The target is an Abi-like protein from Corynebacterium: MTRSTPWAAAFDDVGWRLPQILTVEATARAVEHLESYMRHDEHKGPEYSGSWFHRLGGGGDREDIKNVITSDDLVSLNTLNERAGGQEAIALLTDLSDWDRPEVPLDGTVRDSTSHRLPINPDQVTSLLRQIGTDLRLEDLTEDEFARFQALWDDLFWSLRRKKFGPVAVYKLCARKRPHLIPIYDTNVKKQLGIGDPVGFTAHLHRVLRHGDGAFARHLADIRSQVDEAADLSLIRVFDIVVWREEEQRRKHT

The starting design is a 66-residue minibinder: DDDDRDDDDRDDRINGVSRTDRALFRDYVAKQGGDPDQLTNDDFALFLTVDDSDIKFFLRQKFGLQ

Predicted starting complex, target first:
Amino acid sequence: MTRSTPWAAAFDDVGWRLPQILTVEATARAVEHLESYMRHDEHKGPEYSGSWFHRLGGGGDREDIKNVITSDDLVSLNTLNERAGGQEAIALLTDLSDWDRPEVPLDGTVRDSTSHRLPINPDQVTSLLRQIGTDLRLEDLTEDEFARFQALWDDLFWSLRRKKFGPVAVYKLCARKRPHLIPIYDTNVKKQLGIGDPVGFTAHLHRVLRHGDGAFARHLADIRSQVDEAADLSLIRVFDIVVWREEEQRRKHT
Amino acid sequence: DDDDRDDDDRDDRINGVSRTDRALFRDYVAKQGGDPDQLTNDDFALFLTVDDSDIKFFLRQKFGLQ
Repeated sequence: MTRSTPWAAAFDDVGWRLPQILTVEATARAVEHLESYMRHDEHKGPEYSGSWFHRLGGGGDREDIKNVITSDDLVSLNTLNERAGGQEAIALLTDLSDWDRPEVPLDGTVRDSTSHRLPINPDQVTSLLRQIGTDLRLEDLTEDEFARFQALWDDLFWSLRRKKFGPVAVYKLCARKRPHLIPIYDTNVKKQLGIGDPVGFTAHLHRVLRHGDGAFARHLADIRSQVDEAADLSLIRVFDIVVWREEEQRRKHT
Repeated sequence: DDDDRDDDDRDDRINGVSRTDRALFRDYVAKQGGDPDQLTNDDFALFLTVDDSDIKFFLRQKFGLQ
């Protein structure tokens, strides 16, 4: 831990490696990473399609659609090189009230190990999204508020996770719907943090954002404030973009 | 170029269930009050096919929870 980066201890406490790009000394580089990610050109469009993730179709948390998964939400996954399969799209976008769902023996002793291709239940997804709401930001949650959010987020995750709709896809879809609460997790972020799976990812990020009277959250806000095109990003999007760009650059120079 | 953010979990799979999925589900079971060490490979495979209400009901039955 260096004296110049106060949140380094918080990263250590959650078992994360502090990415170099997130040190105080790297602020100018972090701003450059964000600026170049958000850049777009009138002839070529955005340099990185992911800069449009939260904007596509007017966003995923608009009042009129904030609690319903829409086709624009699914298409937005493509801007982050992710996708829902056909069965998942049918399950999320179709009225399933009349569908016959197979009875599952839930005692654990008679279950067939072959997968059941049960549709996602969009009414359950909508109910969970409604309970989570859109008014709160991860960096603002008290411990009690976070505990309530995390329980709902756990339920939401498992309402969506299927064989062909993996953890990264679920995180991205939910980050589209709750961009201030649910972070994006992917291979580049994983590598930079030195972690092997997303267990506790949202909880660890919450701790890091709250540590030291919010010093890390203010750092992310400072980076965002220096990029005009980033003004509409959540702090947790600033986090994942900057970290992702650093890993991208490392791979290009390796 | 498009953003290269795709993360198809390519680690070890057992019956189509990744190491990441097993870790996540074990964590969820513990949070619900169950014992993740009693989960079988069939339990993991089931959870990718059913909704959250069924998962919670299964956990209550398997672990004797209320």

The site centres on a helical stretch of the target bearing Asp154, Asp155 and Trp158, flanked by loops carrying Val104, Leu106, Arg161, Pro198 and Val199. The binder meets it with three helices and an acidic N-terminal loop. All structures and binding outcomes here come from computation rather than experiment. Each trial mutates the binder's parent sequence, meaning the best design so far.

Q: Are K31R and S53D expected to increase the binder's affinity?

A: No; little change is expected. In helix 1, the binder's Arg31 keeps the salt bridge that lysine makes to target Asp154. Binder Asp53 hydrogen-bonds to target Gln124, which serine only grazes, but the pair brings no net benefit and is not kept.

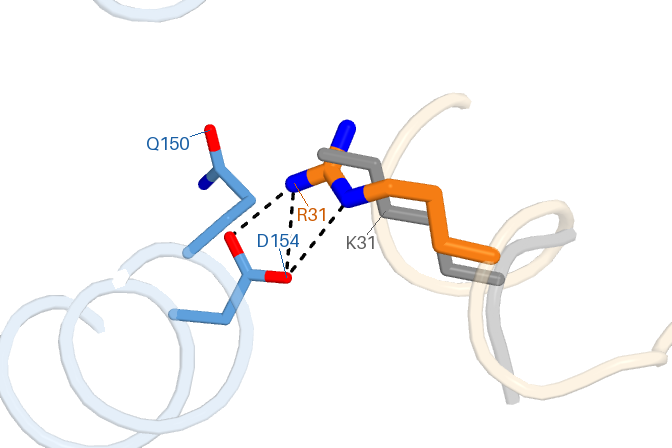
K31R beside target Gln150 and Asp154, with the old side chain gray, the new one orange and target residues blue. Throughout, dashed lines are the polar contacts of just the one model drawn; the discussion ignores those that don't recur across predictions.

Q: Relative to the parent sequence, is the V50W, I55M variant predicted to bind more tightly or more loosely?

A: Neither, so the parent sequence stays. The binder's loop residue Val50 rests against target Val104 and hydrogen-bonds through its backbone to target Arg162, while its Ile55 meets target Trp158. Both replacements make only glancing contact. The pose shifts and binder Phe47 reaches target Trp158, which may compensate.

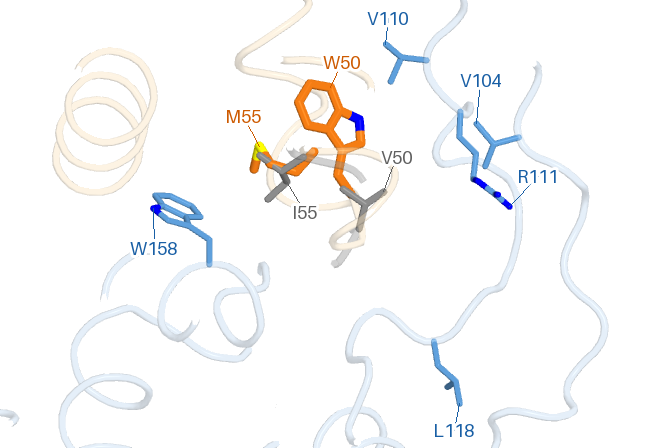
V50W and I55M with target Val104, Arg111, Leu118 and Trp158.

Q: What are D2E and F58L predicted to do to binding?

A: They impair it, and the variant has no reliable pose. The binder's Asp2 has no lasting target contact and its Phe58 only brushes target Leu106, so the contacts do not explain the loss.

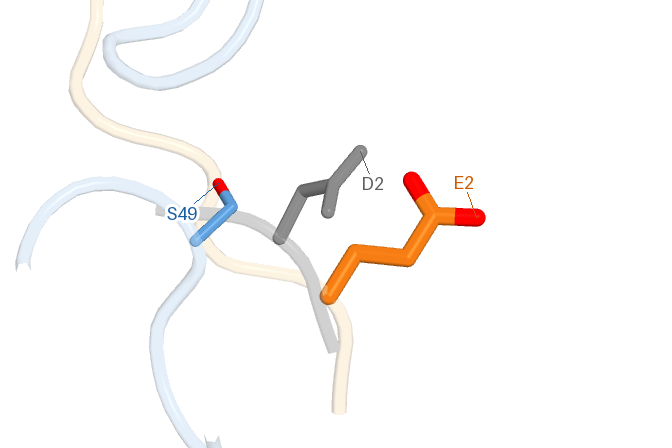
D2E near target Ser49.

Q: Would D4W with D7H be a step backward?

A: Yes, predicted binding worsens. In the binder's N-terminal loop, Asp4 skims target Asn81 and Trp244, and Asp7 lies against target Val168. The variant cannot be placed with confidence; perhaps rings suit this loop less than small acidic groups do.

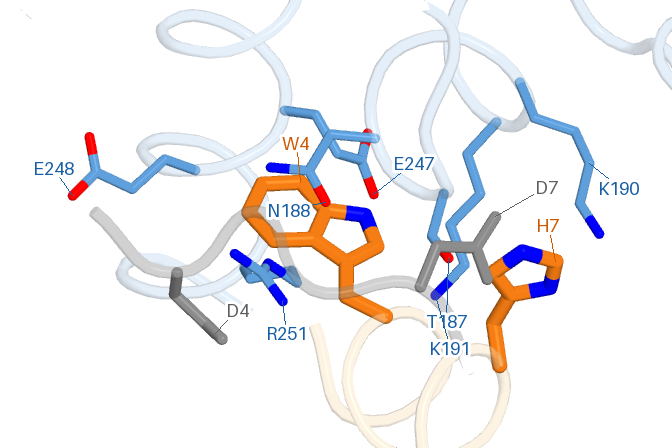
D4W and D7H laid onto the parent pose, near target Thr187, Lys190 and Glu248.

Q: Does the F25I variant gain or lose predicted affinity?

A: It loses affinity in the model, with no clear bound arrangement. The binder's Phe25, in helix 1, leans on target Trp158, and a smaller, branched side chain may be unable to replace that aromatic contact in this parent sequence.

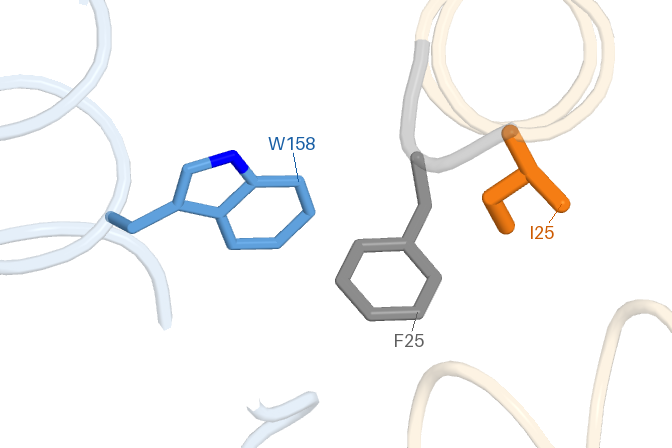
F25I beside target Trp158.

Q: Are D43Q and D52I expected to increase affinity?

A: No; a decrease is expected. The binder's Asp43 has no steady partner, while its Asp52 touches target Ser159 and the like-charged Asp155. Removing that repulsion sounds helpful, yet no dependable pose results, and neither mutation can be blamed alone.

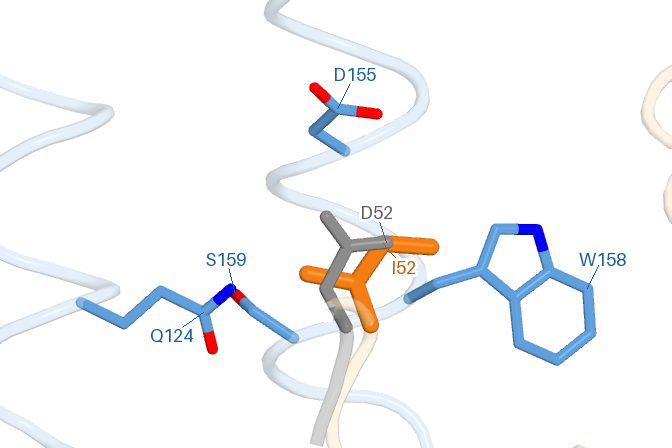
D52I laid onto the parent pose, among target Gln124, Asp155, Trp158 and Ser159.

Q: Is the L46R variant modelled as a tighter or a looser binder?

A: Looser, and its placement is uncertain. The binder's Leu46, in helix 2, sits against target Arg111, so arginine plausibly trades a nonpolar contact for repulsion between positive charges.

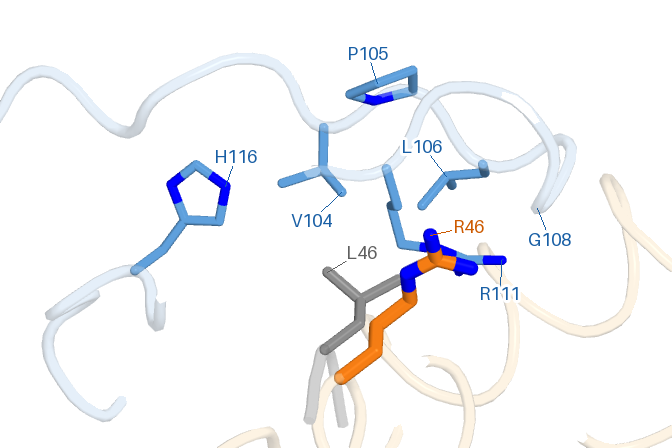
L46R laid onto the parent pose, near target Leu106, Arg111 and His116.

Q: How do R5K and L46H affect computed binding?

A: They weaken it, leaving no settled pose. Binder Arg5 only grazes target Asn81, whereas binder Leu46 makes real contact with target Arg111. A second setback involving position 46 suggests that leucine suits it, although R5K may contribute.

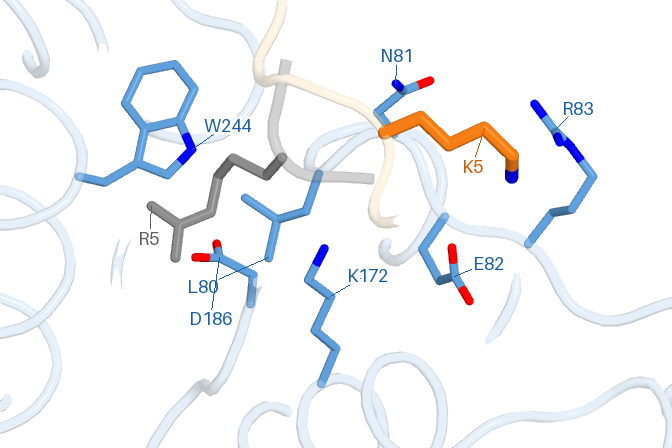
R5K laid onto the parent pose, near target Asn81, Glu82 and Trp244.

Q: Would D6P with Q32S set the binder back?

A: Yes, modelled binding worsens and no convincing complex emerges. The binder's Asp6 brushes target Glu82 and Thr187, and its Gln32 brushes target Asp155. Such light contacts leave the result unexplained, and the starting design is still the parent sequence.

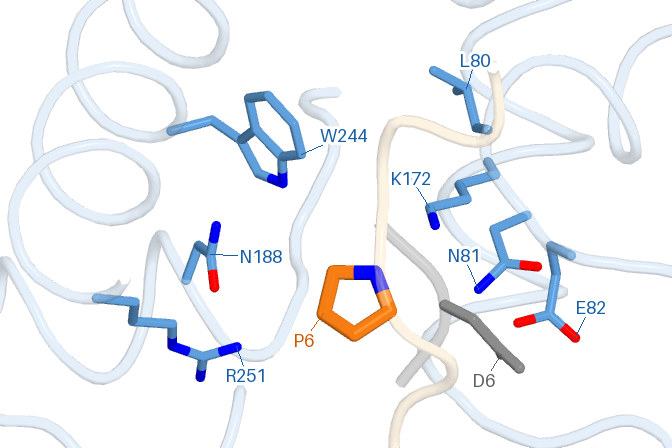
D6P with target Asn81, Glu82, Lys172 and Trp244.

Q: Is D1I expected to increase affinity?

A: Yes, an increase is expected, and D1I enters the parent sequence. The binder's Asp1 hardly reaches target Tyr48, but Ile1 lies against it and forms backbone-to-backbone hydrogen bonds with target Glu47 and Ser49. Nonpolar contact with the ring may steady the chain end. Binder Asp3 and Gln61 also gain contacts, with target Leu80 and Leu106 respectively.

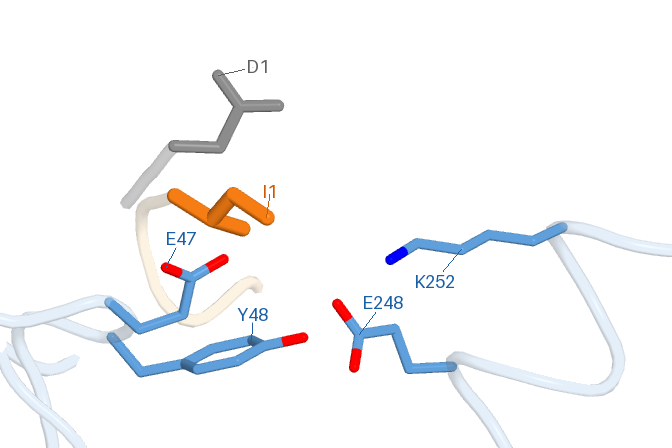
D1I with target Glu47, Tyr48, Glu248 and Lys252.

Q: Is the T20S, K56E variant predicted to be tighter or looser than the parent sequence?

A: Far looser, with no trustworthy pose. The binder's Thr20 touches target Pro167 and Pro198, and its Lys56 forms a salt bridge with target Asp155. Serine gives up a methyl group and glutamate reverses a complementary charge; either or both could be responsible.

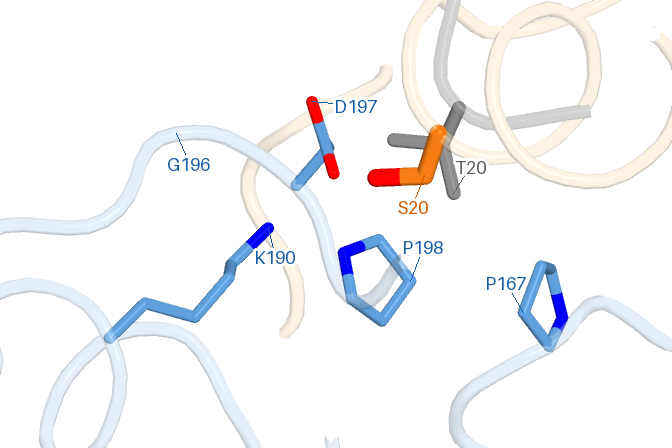
T20S near target Pro167, Asp197 and Pro198.

Q: What do F25I and D52F together do to predicted binding?

A: They enhance it greatly, and both are carried forward. In the parent sequence, binder Asp52 merely grazes target Val104; Phe52 nestles among target Gln124, Asp155, Trp158 and Ser159. Binder Ile25 keeps the contact with target Trp158, and the backbone of binder Val50 regains its bond to target Arg162, although binder Ile1 loses its backbone bonds.

Since F25I alone hurts the starting design, Phe52 is the likelier driver, though the two may cooperate. The setback with D43Q and D52I hints that a broad ring matters more than simply removing the charge.

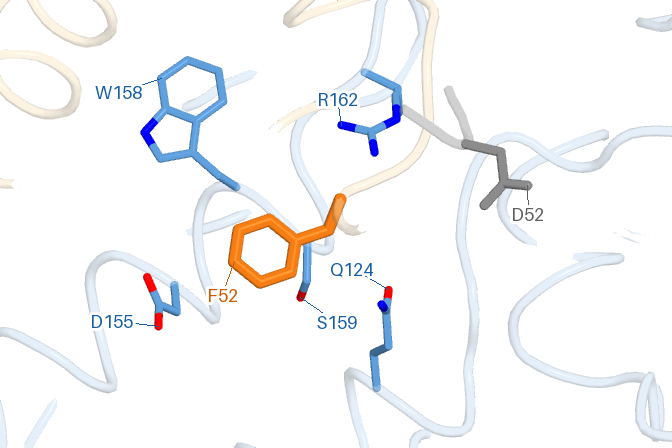
D52F with the old binder laid onto the new pose, among target Gln124, Asp155, Trp158 and Ser159.

Q: Does the I1D, F57R variant gain or lose affinity?

A: It gains predicted affinity and becomes the parent sequence. In helix 3, binder Arg57 preserves phenylalanine's contact with target Leu106, reaches target Glu103 and hydrogen-bonds to the backbone of target Val104. A long chain with a positive tip seems suited to this partly nonpolar, partly acidic loop. Binder position 1 reverts to aspartate, leaving target Tyr48 and just brushing target Glu248. Neither mutation is tested alone.

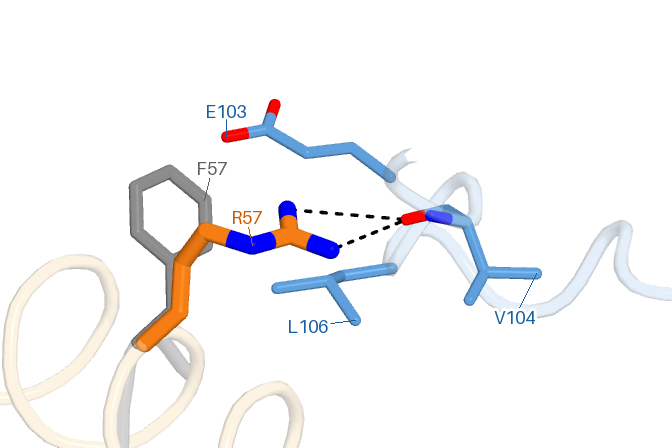
F57R with target Glu103, Val104 and Leu106.

Q: Are D8G and K31E expected to raise affinity?

A: No; a large decrease is expected, and the pose is unresolved. Binder Asp8 only skims target Thr187, but binder Lys31 forms a salt bridge with target Asp154. Glutamate would turn attraction into repulsion, a reading consistent with arginine being tolerated there. Added loop flexibility from glycine may also matter.

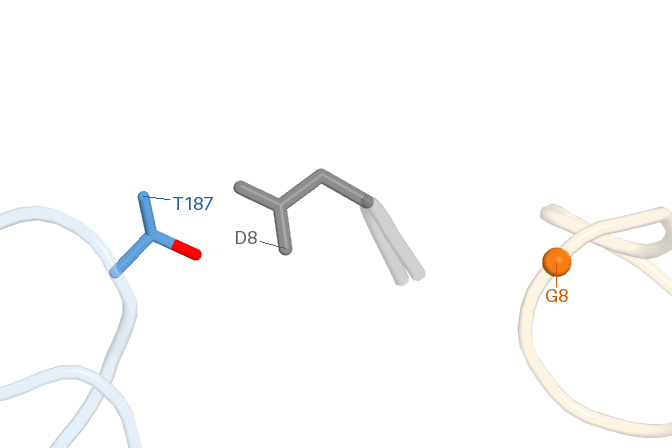
D8G laid onto the parent pose, near target Thr187.

Q: Is the I25A, D27Y variant a tighter or a looser binder in the model?

A: Looser. Binder Ala25 still touches target Trp158, though with less surface to offer than isoleucine. Binder Tyr27 removes a like charge near target Asp154, keeps contact with target Val199 and adds Gly200. Binder Ser53 loses its hydrogen bond to target Gln124. The losses may outweigh the gains, but the two mutations cannot be separated.

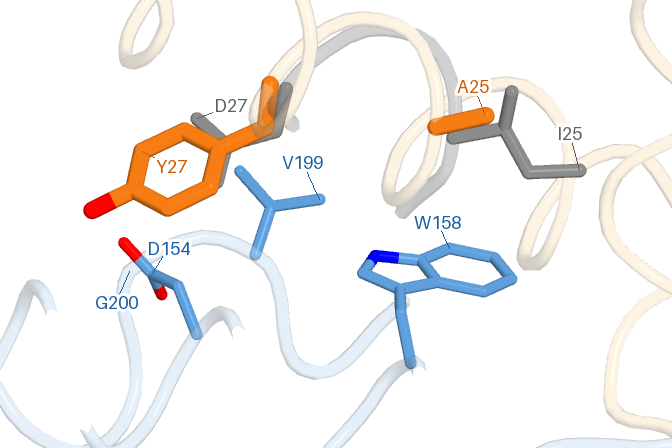
I25A and D27Y with target Asp154, Trp158, Val199 and Gly200.

Q: What is D2L predicted to do to binding?

A: It leaves binding about the same and is not kept. Binder Asp2 brushes target Tyr48 and Trp244, and Leu2 finds no steady partner, so this position appears peripheral. A new contact between binder Leu24 and target Pro167 brings no evident gain.

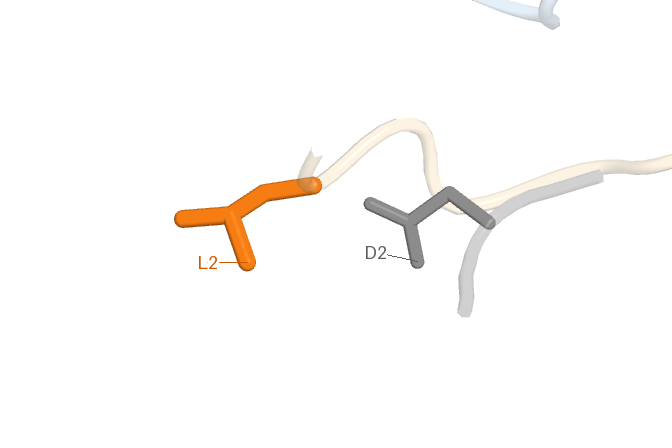
D2L with the old binder laid onto the new pose and no target residue close enough to draw.

Q: Would D6P on its own be a step backward?

A: No, predicted binding stands roughly still, and the parent sequence stays. Binder Asp6 rests on target Val168, whereas Pro6 only grazes target Thr187. Binder Leu24 again picks up target Pro167, possibly offsetting the loss.

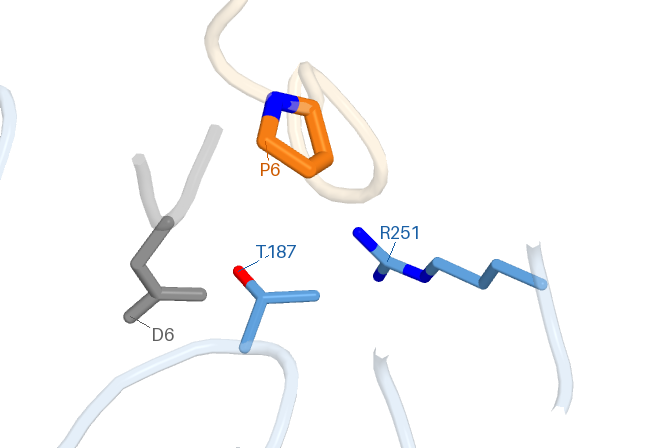
D6P with the old binder laid onto the new pose, near target Thr187 and Arg251.

The best design overall carries F25I, D52F and F57R, and is predicted to bind far better than the start: DDDDRDDDDRDDRINGVSRTDRALIRDYVAKQGGDPDQLTNDDFALFLTVDFSDIKRFLRQKFGLQ

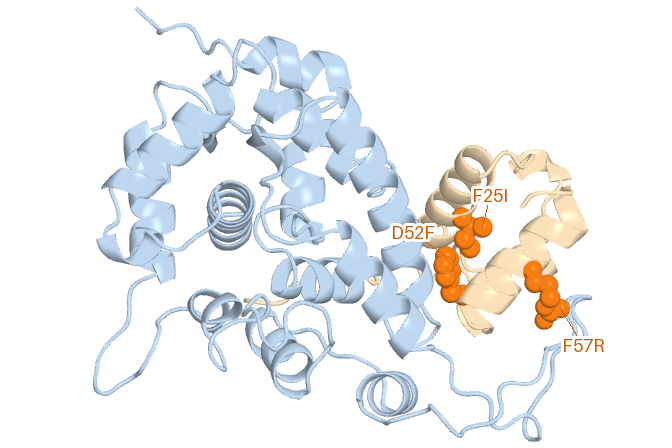
The final complex, with the target pale blue, the binder pale orange and side chains that differ from the start as orange spheres.

The predictions favor a binder that surrounds target Trp158 with aromatic and nonpolar side chains: Phe52, Ile25, Tyr28 and Phe47. On either side, binder Leu24 covers target Phe157, Pro198 and Val199, while binder Leu46 and Arg57 hold the target loop around Leu106, with the arginine also bonding to its backbone.

Around this core, they favor complementary charges: a positive residue at binder position 31 for target Asp154, and the binder's Asp4, Asp21 and Asp51 for the target's Lys172, Arg161 and Arg101 respectively. Backbone hydrogen bonds from binder Leu48 and Val50 secure target Lys163 and Arg162.

They disfavor arginine at binder position 46. On the less certain evidence of paired mutations, they also disfavor histidine there, glutamate at 31 or 56, alanine at 25, and rings at 4 and 7.